A serine on one helix of the target, a carrier domain-containing protein from Gammaproteobacteria, stood out as a polar point among greasy side chains. The binder was a nanobody (VHH). Nothing was measured in a lab: every structure and outcome here was computed.

Target sequence: MDTSVNAFDELCEWLRVKVKWPEKIPIELNLIEHKVVNSLIFVEFLLMLEEAIGQEIEVDESLQLKVSSLRAVKDNFFT

Starting nanobody: QVQLVESGGGLVQPGRSLRLSCAASGYLSPGSLIAWYRQAPGKQRELVASIWGPDMPDYADSVKGRFTISRDNGKNTVYLQMNSLKPEDTAVYYCNVPGNSYWGQGTQVTVSS

This is the structural model for those sequences.
């Protein structure tokens, strides 16, 4: 059950590379509103997130809010 | 885990259309993320289209502009409308949700002159 900063940082770097962002993605940036991540990429991102936290994630309407930014991901899934 | 059943495939000529259906056993949340995949013989399964909730669809570049994913919130069903079909679209098509290890039998789409 490694929910360390390393796991979150690795997930963030994976996403940065996936979307070809030139630097670290700002933690407060809304990933959906600015089309940084589309739903195809979210399919893969959610699998990576589940692996990182070792838990299944409910995929419902509340999930969009919980993953709307990297800060939201950190606050909701990495403590 | 949810079970998803695909249907609507068939043999069609290039340029024609097909509509695939993805029916879930049990309840699918209106906000769920559902994706269509396809697998051609000898190739890895590839992601084709996804829809998150009622109105956030996205598509692989190879099908963008030709395929449309949609869902009927009242029928627990997701659709893939496939227009302007090409021989390279020939594959078994599957639908699933992220993290679900159960895959249906899929539905065969064959596009041949």
């Amino acid at each position: 059950m490694d929910t360390s900063v390393n796991a979150f940082d690795e997930l963030c770097e994976w996403l940065r590379v996936k979307v070809k962002w030139p630097e670290k993605i700002p933690i407060e940036l809304n990933l959906i509103e600015h089309k940084v991540v589309n739903s195809l990429i979210f399919v893969e991102f959610l699998l990576m997130l589940e692996e990182a936290i070792g838990q299944e994630i409910e995929v419902d309407e509340s999930l969009q809010l919980k993953v709307s930014s990297l800060r939201a991901v950190k606050d909701n899934f990495f403590t | 885990q949810v079970q998803l059943v695909e249907s609507g495939g068939g043999l069609v000529q290039p340029g024609r259309s097909l509509r695939l259906s993805c029916a879930a056993s049990g309840y699918l949340s209106p906000g769920s993320l559902i994706a269509w995949y396809r697998q051609a013989p000898g190739k890895q399964r590839e992601l084709v289209a996804s829809i998150w909730g009622p109105d956030m669809p996205d598509y692989a570049d190879s099908v963008k502009g030709r395929f449309t994913i949609s869902r009927d919130n009242g029928k627990n069903t997701v659709y893939l409308q496939m227009n302007s079909l090409k021989p390279e679209d020939t594959a078994v098509y599957y639908c699933n949700v992220p993290g679900n290890s159960y895959w249906g039998q899929g539905t065969q789409v064959t596009v041949s002159s």

Residues are numbered sequentially along each chain, not by an antibody scheme. The serine was target S39, hydrogen bonded by the binder's S50, M56 and D58 in CDR2. Nearby, binder W52 lay against target F42, L63, Q64 and V67. Binder L33 in CDR1 met target F42 and V43, P98 in CDR3 met target V43, and framework L47 met target L40. Every replacement below was made in the binder, and the starting design served as the first lead.

## Candidate 1: Y59A

Y59 in CDR2 only grazed target L40. With alanine there, predicted affinity rose, and this became the current lead. A59 was just as peripheral, although binder S50 gained backbone hydrogen bonds with target S39 and binder D58 lost its packing there. Any benefit was probably indirect.

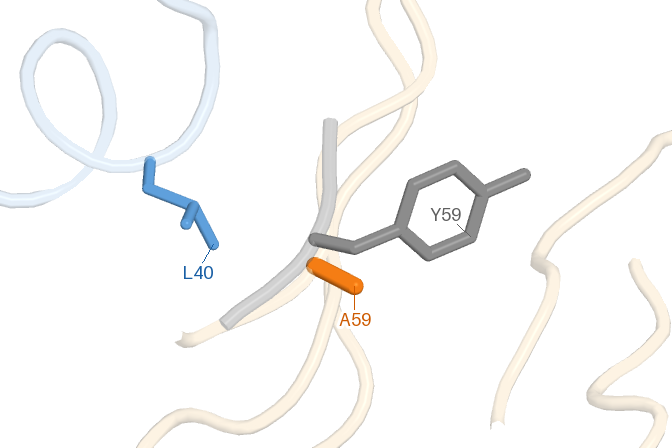
Y59A beside target L40, with the old side chain in gray, the new one in orange and target residues in blue. Dashes in these pictures mark polar contacts in a single prediction; the text goes by what most predictions agree on, which may be fewer bonds.

## Candidate 2: W52H

W52 in CDR2 spread its rings across target F42, L63, Q64 and V67. Histidine was predicted to destabilize the complex severely, so the current lead stayed. No reliable binding pose emerged. A smaller, more polar ring probably could not cover this largely hydrophobic surface.

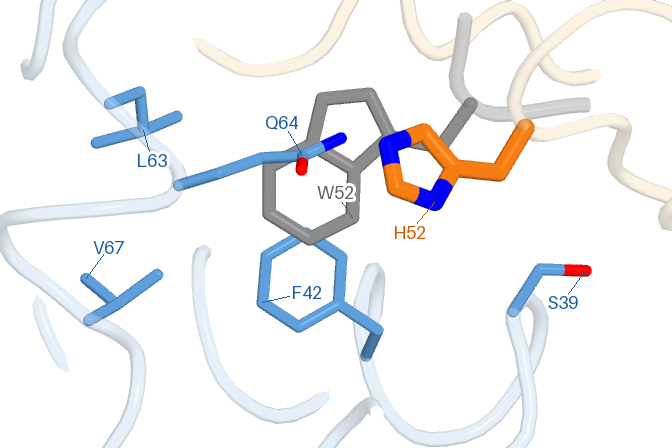
W52H with target S39, F42, L63, Q64 and V67.

## Candidate 3: S50D

S50 sat against target S39, hydrogen bonding to it and to the backbone of target L40. Predicted affinity fell sharply with aspartate, which was not kept. The nanobody could not be placed with confidence. A larger, charged group may have been hard to bury so close to the target's backbone.

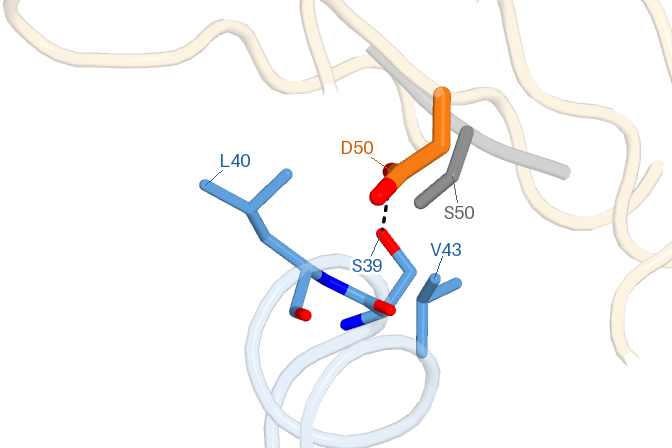
S50D with target S39, L40 and V43.

## Candidate 4: S29R and G99F

S29 in CDR1 brushed target D60 and E61, while G99 in CDR3 brushed target L47 and E50. Together the replacements were predicted to stabilize the complex, and both entered the current lead.

R29 formed a salt bridge with target E58 and rested on D60 and E61. F99 covered target L46, L47, E50, I57 and V59, while binder P98 left target V43 and binder S50 lost a bond to the S39 backbone. A positive charge suits an acidic loop and an aromatic ring suits a greasy patch, but their contributions could not be separated.

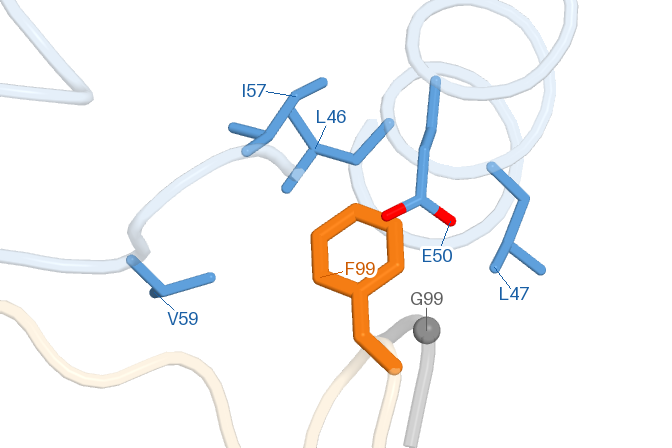
G99F with target L46, L47, E50, I57 and V59.

## Candidate 5: S50V

S50 still hydrogen bonded to target S39 and the L40 backbone. Valine brought a steep fall in predicted affinity and was discarded. The pose was too uncertain to read. Since neutral valine fared as poorly as aspartate, added bulk or loss of the hydroxyl seemed likelier explanations than charge alone.

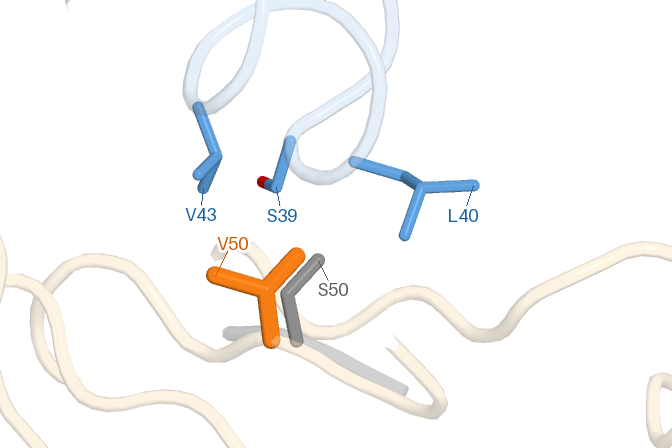
S50V with target S39, L40 and V43.

## Candidate 6: R29P and F99D

R29 paired with target E58, and F99 covered the patch around target L46 and L47. Predicted affinity fell when both were replaced, leaving the current lead in place. P29 made no salt bridge and only skimmed target E61, while D99 put its negative charge beside target E50. Lost attraction, lost packing and new repulsion could each have contributed.

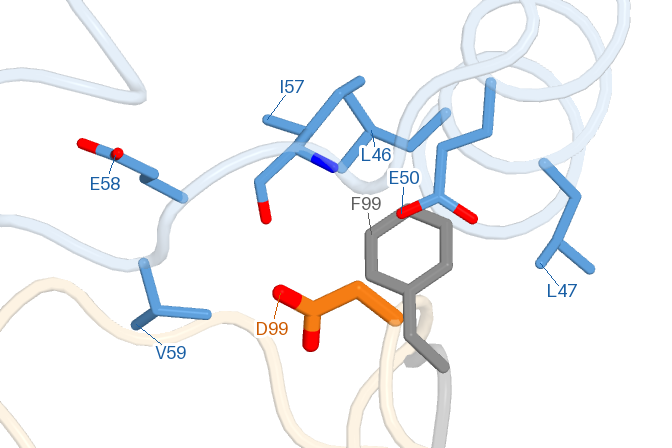
F99D with target L46, L47, E50, I57, E58 and V59.

## Candidate 7: R29Y, S50N and F99G

These replacements touched the salt bridge to target E58, the hydrogen bonds around target S39 and the ring on the L46 patch, respectively. The combination was predicted to destabilize the complex greatly and was dropped. No dependable pose was found. With several regions disturbed at once, no single replacement could be blamed.

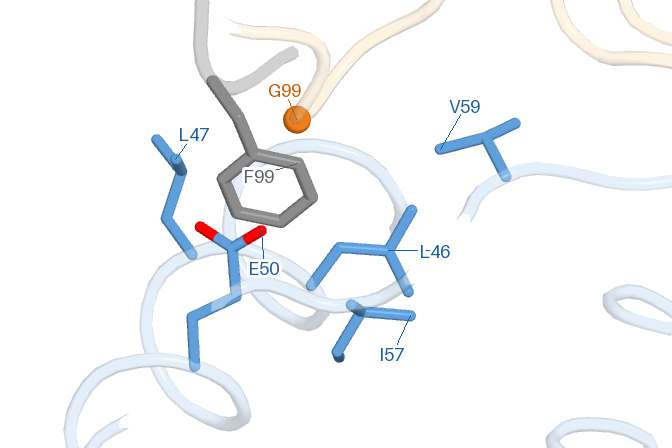
F99G with target L46, L47, E50, I57 and V59.

## Candidate 8: G31A

G31 in CDR1 made only glancing contact with target D60. Alanine raised predicted affinity and joined the current lead. A31 packed against target E61. Its methyl group probably added a little contact surface, and it may also have made the loop less flexible.

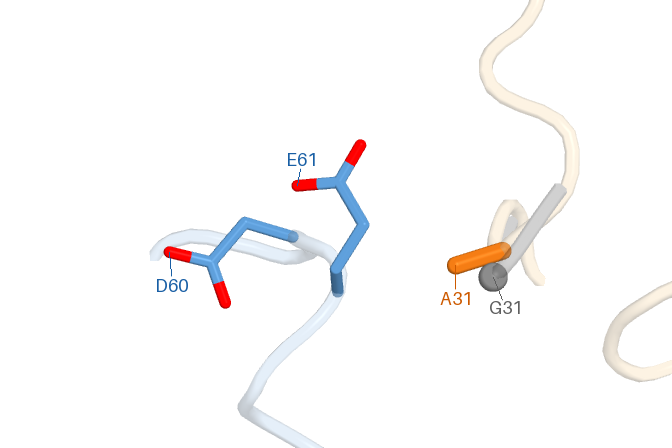
G31A with target D60 and E61.

## Candidate 9: P30D, S50A and P98F

P30 had no consistent target contact, S50 bonded to target S39 and L40, and P98 just reached target L46. This set lowered predicted affinity and was not carried forward.

D30 also made no lasting contact. A50 stayed against target S39 and kept its backbone hydrogen bond, while F98 met target V43 and L47. These contacts did not explain the fall. Removing a proline may have loosened CDR1, or the adjacent F98 and F99 may have competed for space.

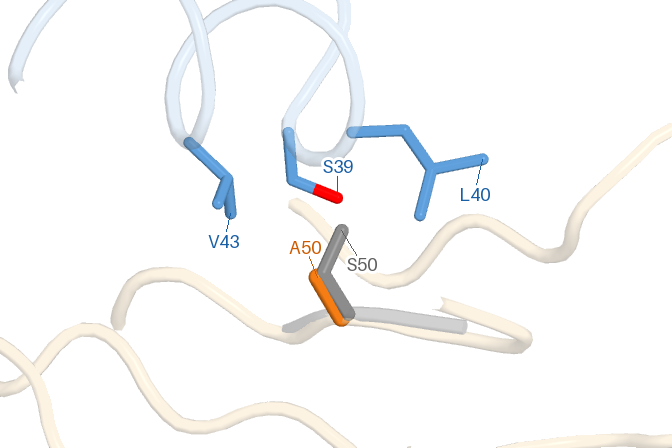
S50A with target S39, L40 and V43.

## Candidate 10: S50L and A59P

S50 nestled against target S39 and L40, whereas A59 was at the fringe of L40. Predicted affinity dropped steeply, and the current lead stood. The pair gave no trustworthy pose. Leucine fitted the pattern of poor results with larger residues at binder position 50, though proline could also have distorted the backbone.

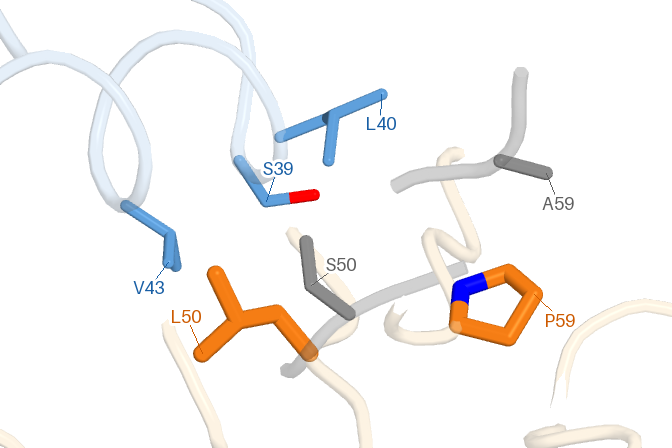
S50L and A59P with target S39, L40 and V43.

## Candidate 11: P57A

P57 in CDR2 lay at the edge of target S39. Alanine left predicted affinity essentially unchanged and was not adopted. A57 remained marginal. Binder W52 gained a backbone hydrogen bond to target Q64 as binder M56 lost its own to S39, perhaps an even trade.

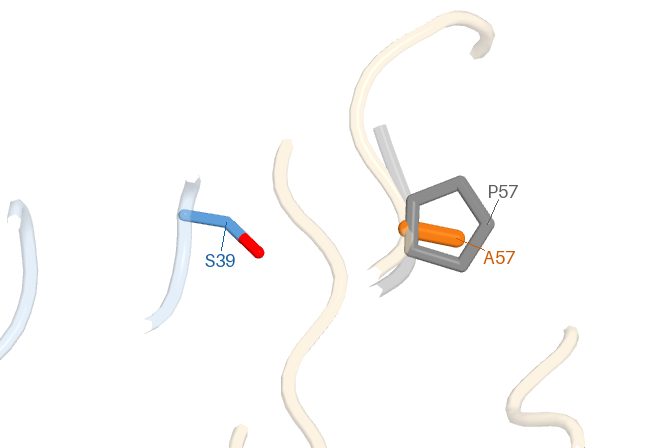
P57A beside target S39.

## Candidate 12: W52M

W52 still spanned target F42, L63, Q64 and V67. Methionine was predicted to destabilize the complex strongly, so tryptophan stayed.

The pose shifted, with M52 lying on target I32, S39 and F42 and no longer reaching L63, Q64 or V67. Some contacts formed elsewhere, but binder M56 and D58 lost part of their hold on target S39. Taken with the histidine result, this suggested that the site needed tryptophan's broad, flat shape as well as its hydrophobicity.

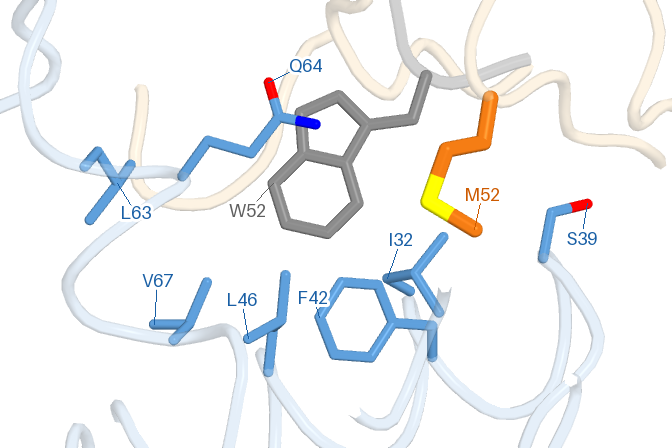
W52M with target I32, S39, F42, L46, L63, Q64 and V67.

## Candidate 13: S50A, P98F and F99G

S50 bonded to target S39 and L40, P98 grazed target L46, and F99 occupied the patch from L46 to V59. Predicted affinity rose, and all three replacements passed into the current lead.

F98 took over target L46, L47, E50 and V59 as G99 lost contact, and binder W52 now reached target V59 too. A50 kept the backbone bond to target S39 and packed on S39 and L40, so the serine hydroxyl was dispensable here. Candidate 9 had shared A50 and F98 but also carried D30 and F99. One ring may have fitted the patch better than two, although the difference at position 30 left that unproven.

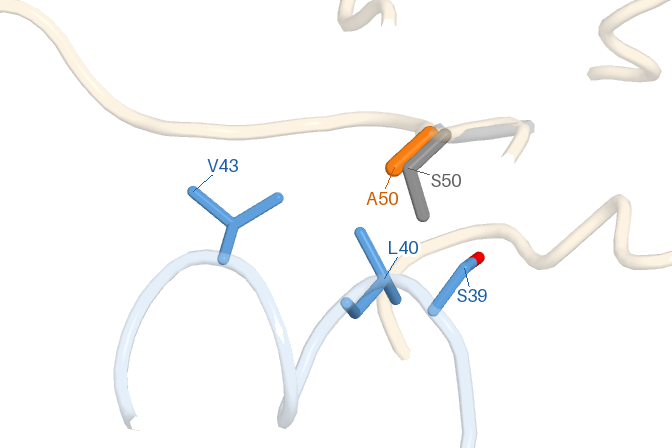
S50A with target S39, L40 and V43.

## Candidate 14: R29K, S32R and L33R

In CDR1, R29 now formed salt bridges with target E58 and E61, S32 skimmed target V59, and L33 rested on target V43. A large fall in predicted affinity ruled this set out. Its binding mode was unresolved. Lysine preserved the charge at position 29, so the bulky, charged arginines facing hydrophobic residues were plausible causes, though neither was tried alone.

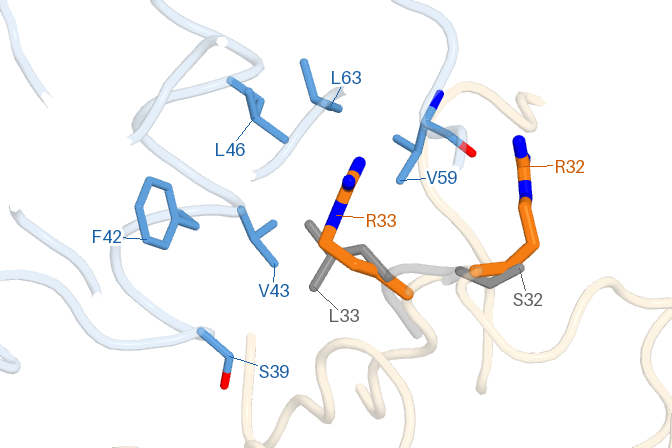
L33R and S32R laid onto the earlier design's pose, with target S39, F42, V43, L46, V59 and L63.

## Candidate 15: R29Y, A59G and F98S

R29 engaged the target's acidic loop, A59 brushed target L40, and F98 covered target L46, L47, E50 and V59. The trio was predicted to destabilize the complex substantially and was set aside.

Y29 lay on target V59, D60 and E61 without salt bridges, and G59 stayed peripheral. S98 made only faint contacts, and binder W52 lost target V59. Giving up both the charge pairing and the aromatic packing probably accounted for much of the fall.

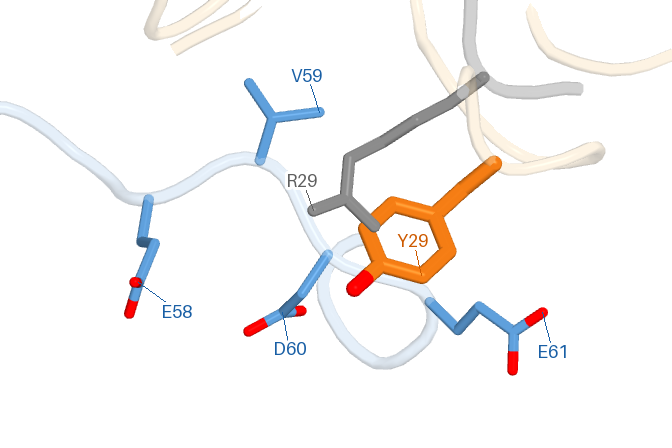
R29Y with target E58, V59, D60 and E61.

## Candidate 16: A59I

A59 had only a passing contact with target L40. Predicted affinity held about level with isoleucine, and the current lead kept alanine. I59 came no further into the interface, while binder M56 exchanged target F42 for I32. Extra hydrophobic bulk apparently found little to pack against.

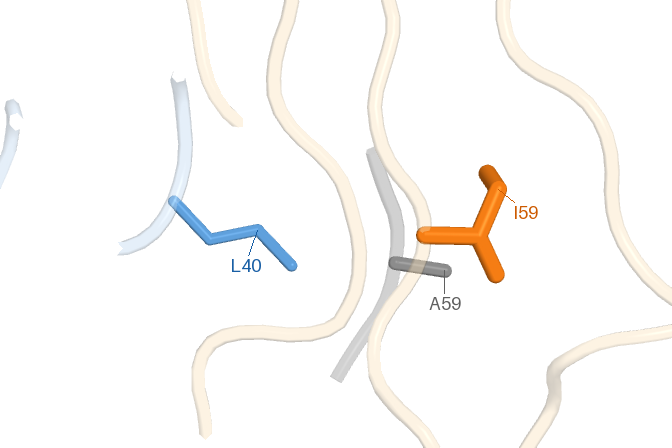
A59I beside target L40.

## Candidate 17: L33A, A50Y and M56W

L33 sat on target V43, A50 on target S39 and L40, and M56 on target S39 and F42. Predicted affinity fell a long way, and none of the replacements was retained. No convincing pose was obtained. Two large rings may have crowded target S39, while alanine may have left a gap over V43.

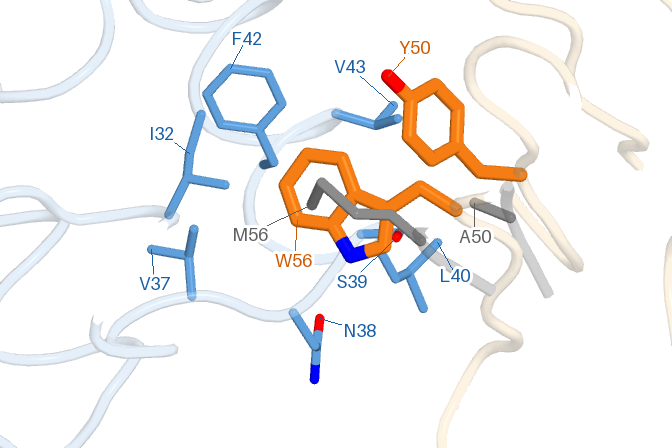
M56W and A50Y with target I32, V37, N38, S39, L40, F42 and V43.

## Candidate 18: S32L, D58I and F98M

S32 grazed target V59, D58 hydrogen bonded to both the side chain and backbone of target S39, and F98 filled the L46 patch. Heavy destabilization was predicted, so the current lead remained. The nanobody's placement was uncertain. Isoleucine could not supply aspartate's side-chain hydrogen bonds, a likely cost, but the other replacements may have mattered too.

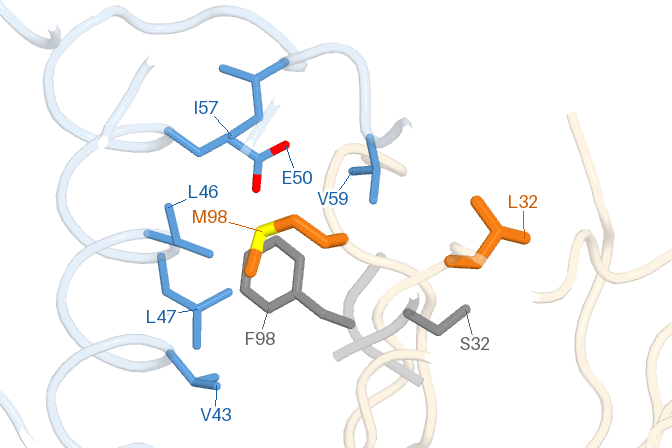
F98M and S32L with target V43, L46, L47, E50, I57 and V59.

## Candidate 19: R29F, L33Y and F98I

R29 paired with target E58 and E61, L33 touched target V43, and F98 lay across target L46, L47, E50 and V59. Predicted affinity fell markedly, and the candidate was passed over.

F29 stayed on the acidic loop without salt bridges, and I98 met target V43, L46 and L47. Y33 spread over target F42, V43, L46 and L63, while binder W52 lost target V59 and L63, and binder A50 lost its backbone bond to S39. The tyrosine may have intruded on tryptophan's space, gaining contacts at its neighbors' expense.

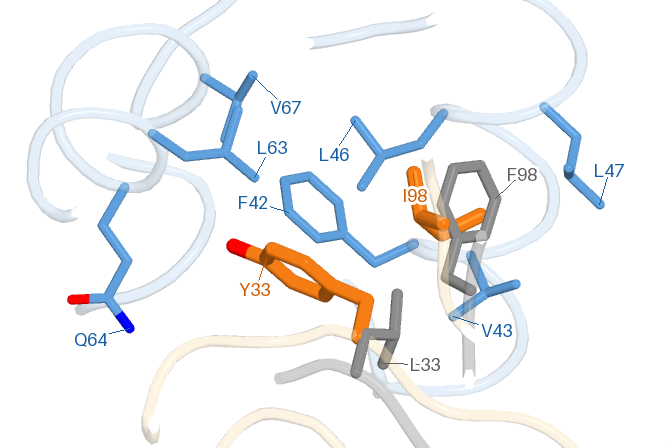
F98I and L33Y with target F42, V43, L46, L47, L63, Q64 and V67.

## What the target favored

Candidate 13 was the best design overall, with a confidently modelled interface and far higher predicted affinity than the start. It carried S29R, G31A, S50A, Y59A and P98F, with position 99 back to glycine.

Final nanobody: QVQLVESGGGLVQPGRSLRLSCAASGYLRPASLIAWYRQAPGKQRELVAAIWGPDMPDAADSVKGRFTISRDNGKNTVYLQMNSLKPEDTAVYYCNVFGNSYWGQGTQVTVSS

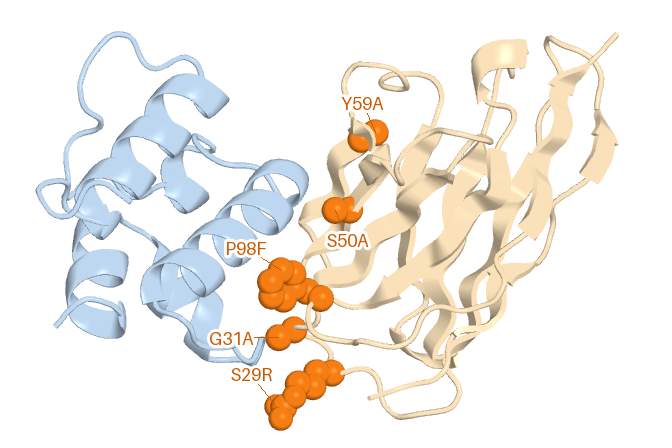
The whole final complex, with the target in pale blue, the binder in pale orange and side chains that differ from the start as orange spheres.

The predictions favored a small residue, alanine or serine, at binder position 50 against target S39 and L40, with D58 and the M56 backbone supplying hydrogen bonds to S39. They favored tryptophan at 52 over target F42, V59, L63, Q64 and V67, and a single CDR3 phenylalanine, at 98 in the best design, over target L46, L47, E50 and V59. Arginine at 29 and alanine at 31 suited the target's acidic loop, while binder L33 and L47 covered target V43 and L40. Support for R29, L33, D58 and F98 came only from combined replacements, so it was less direct.

The clearest things to avoid were anything larger than serine at binder position 50 and smaller substitutes for W52. More tentatively, the predictions disfavored bulky or charged residues at binder positions 32 and 33, a negative charge beside target E50, and trading the salt bridges of R29 for packing alone.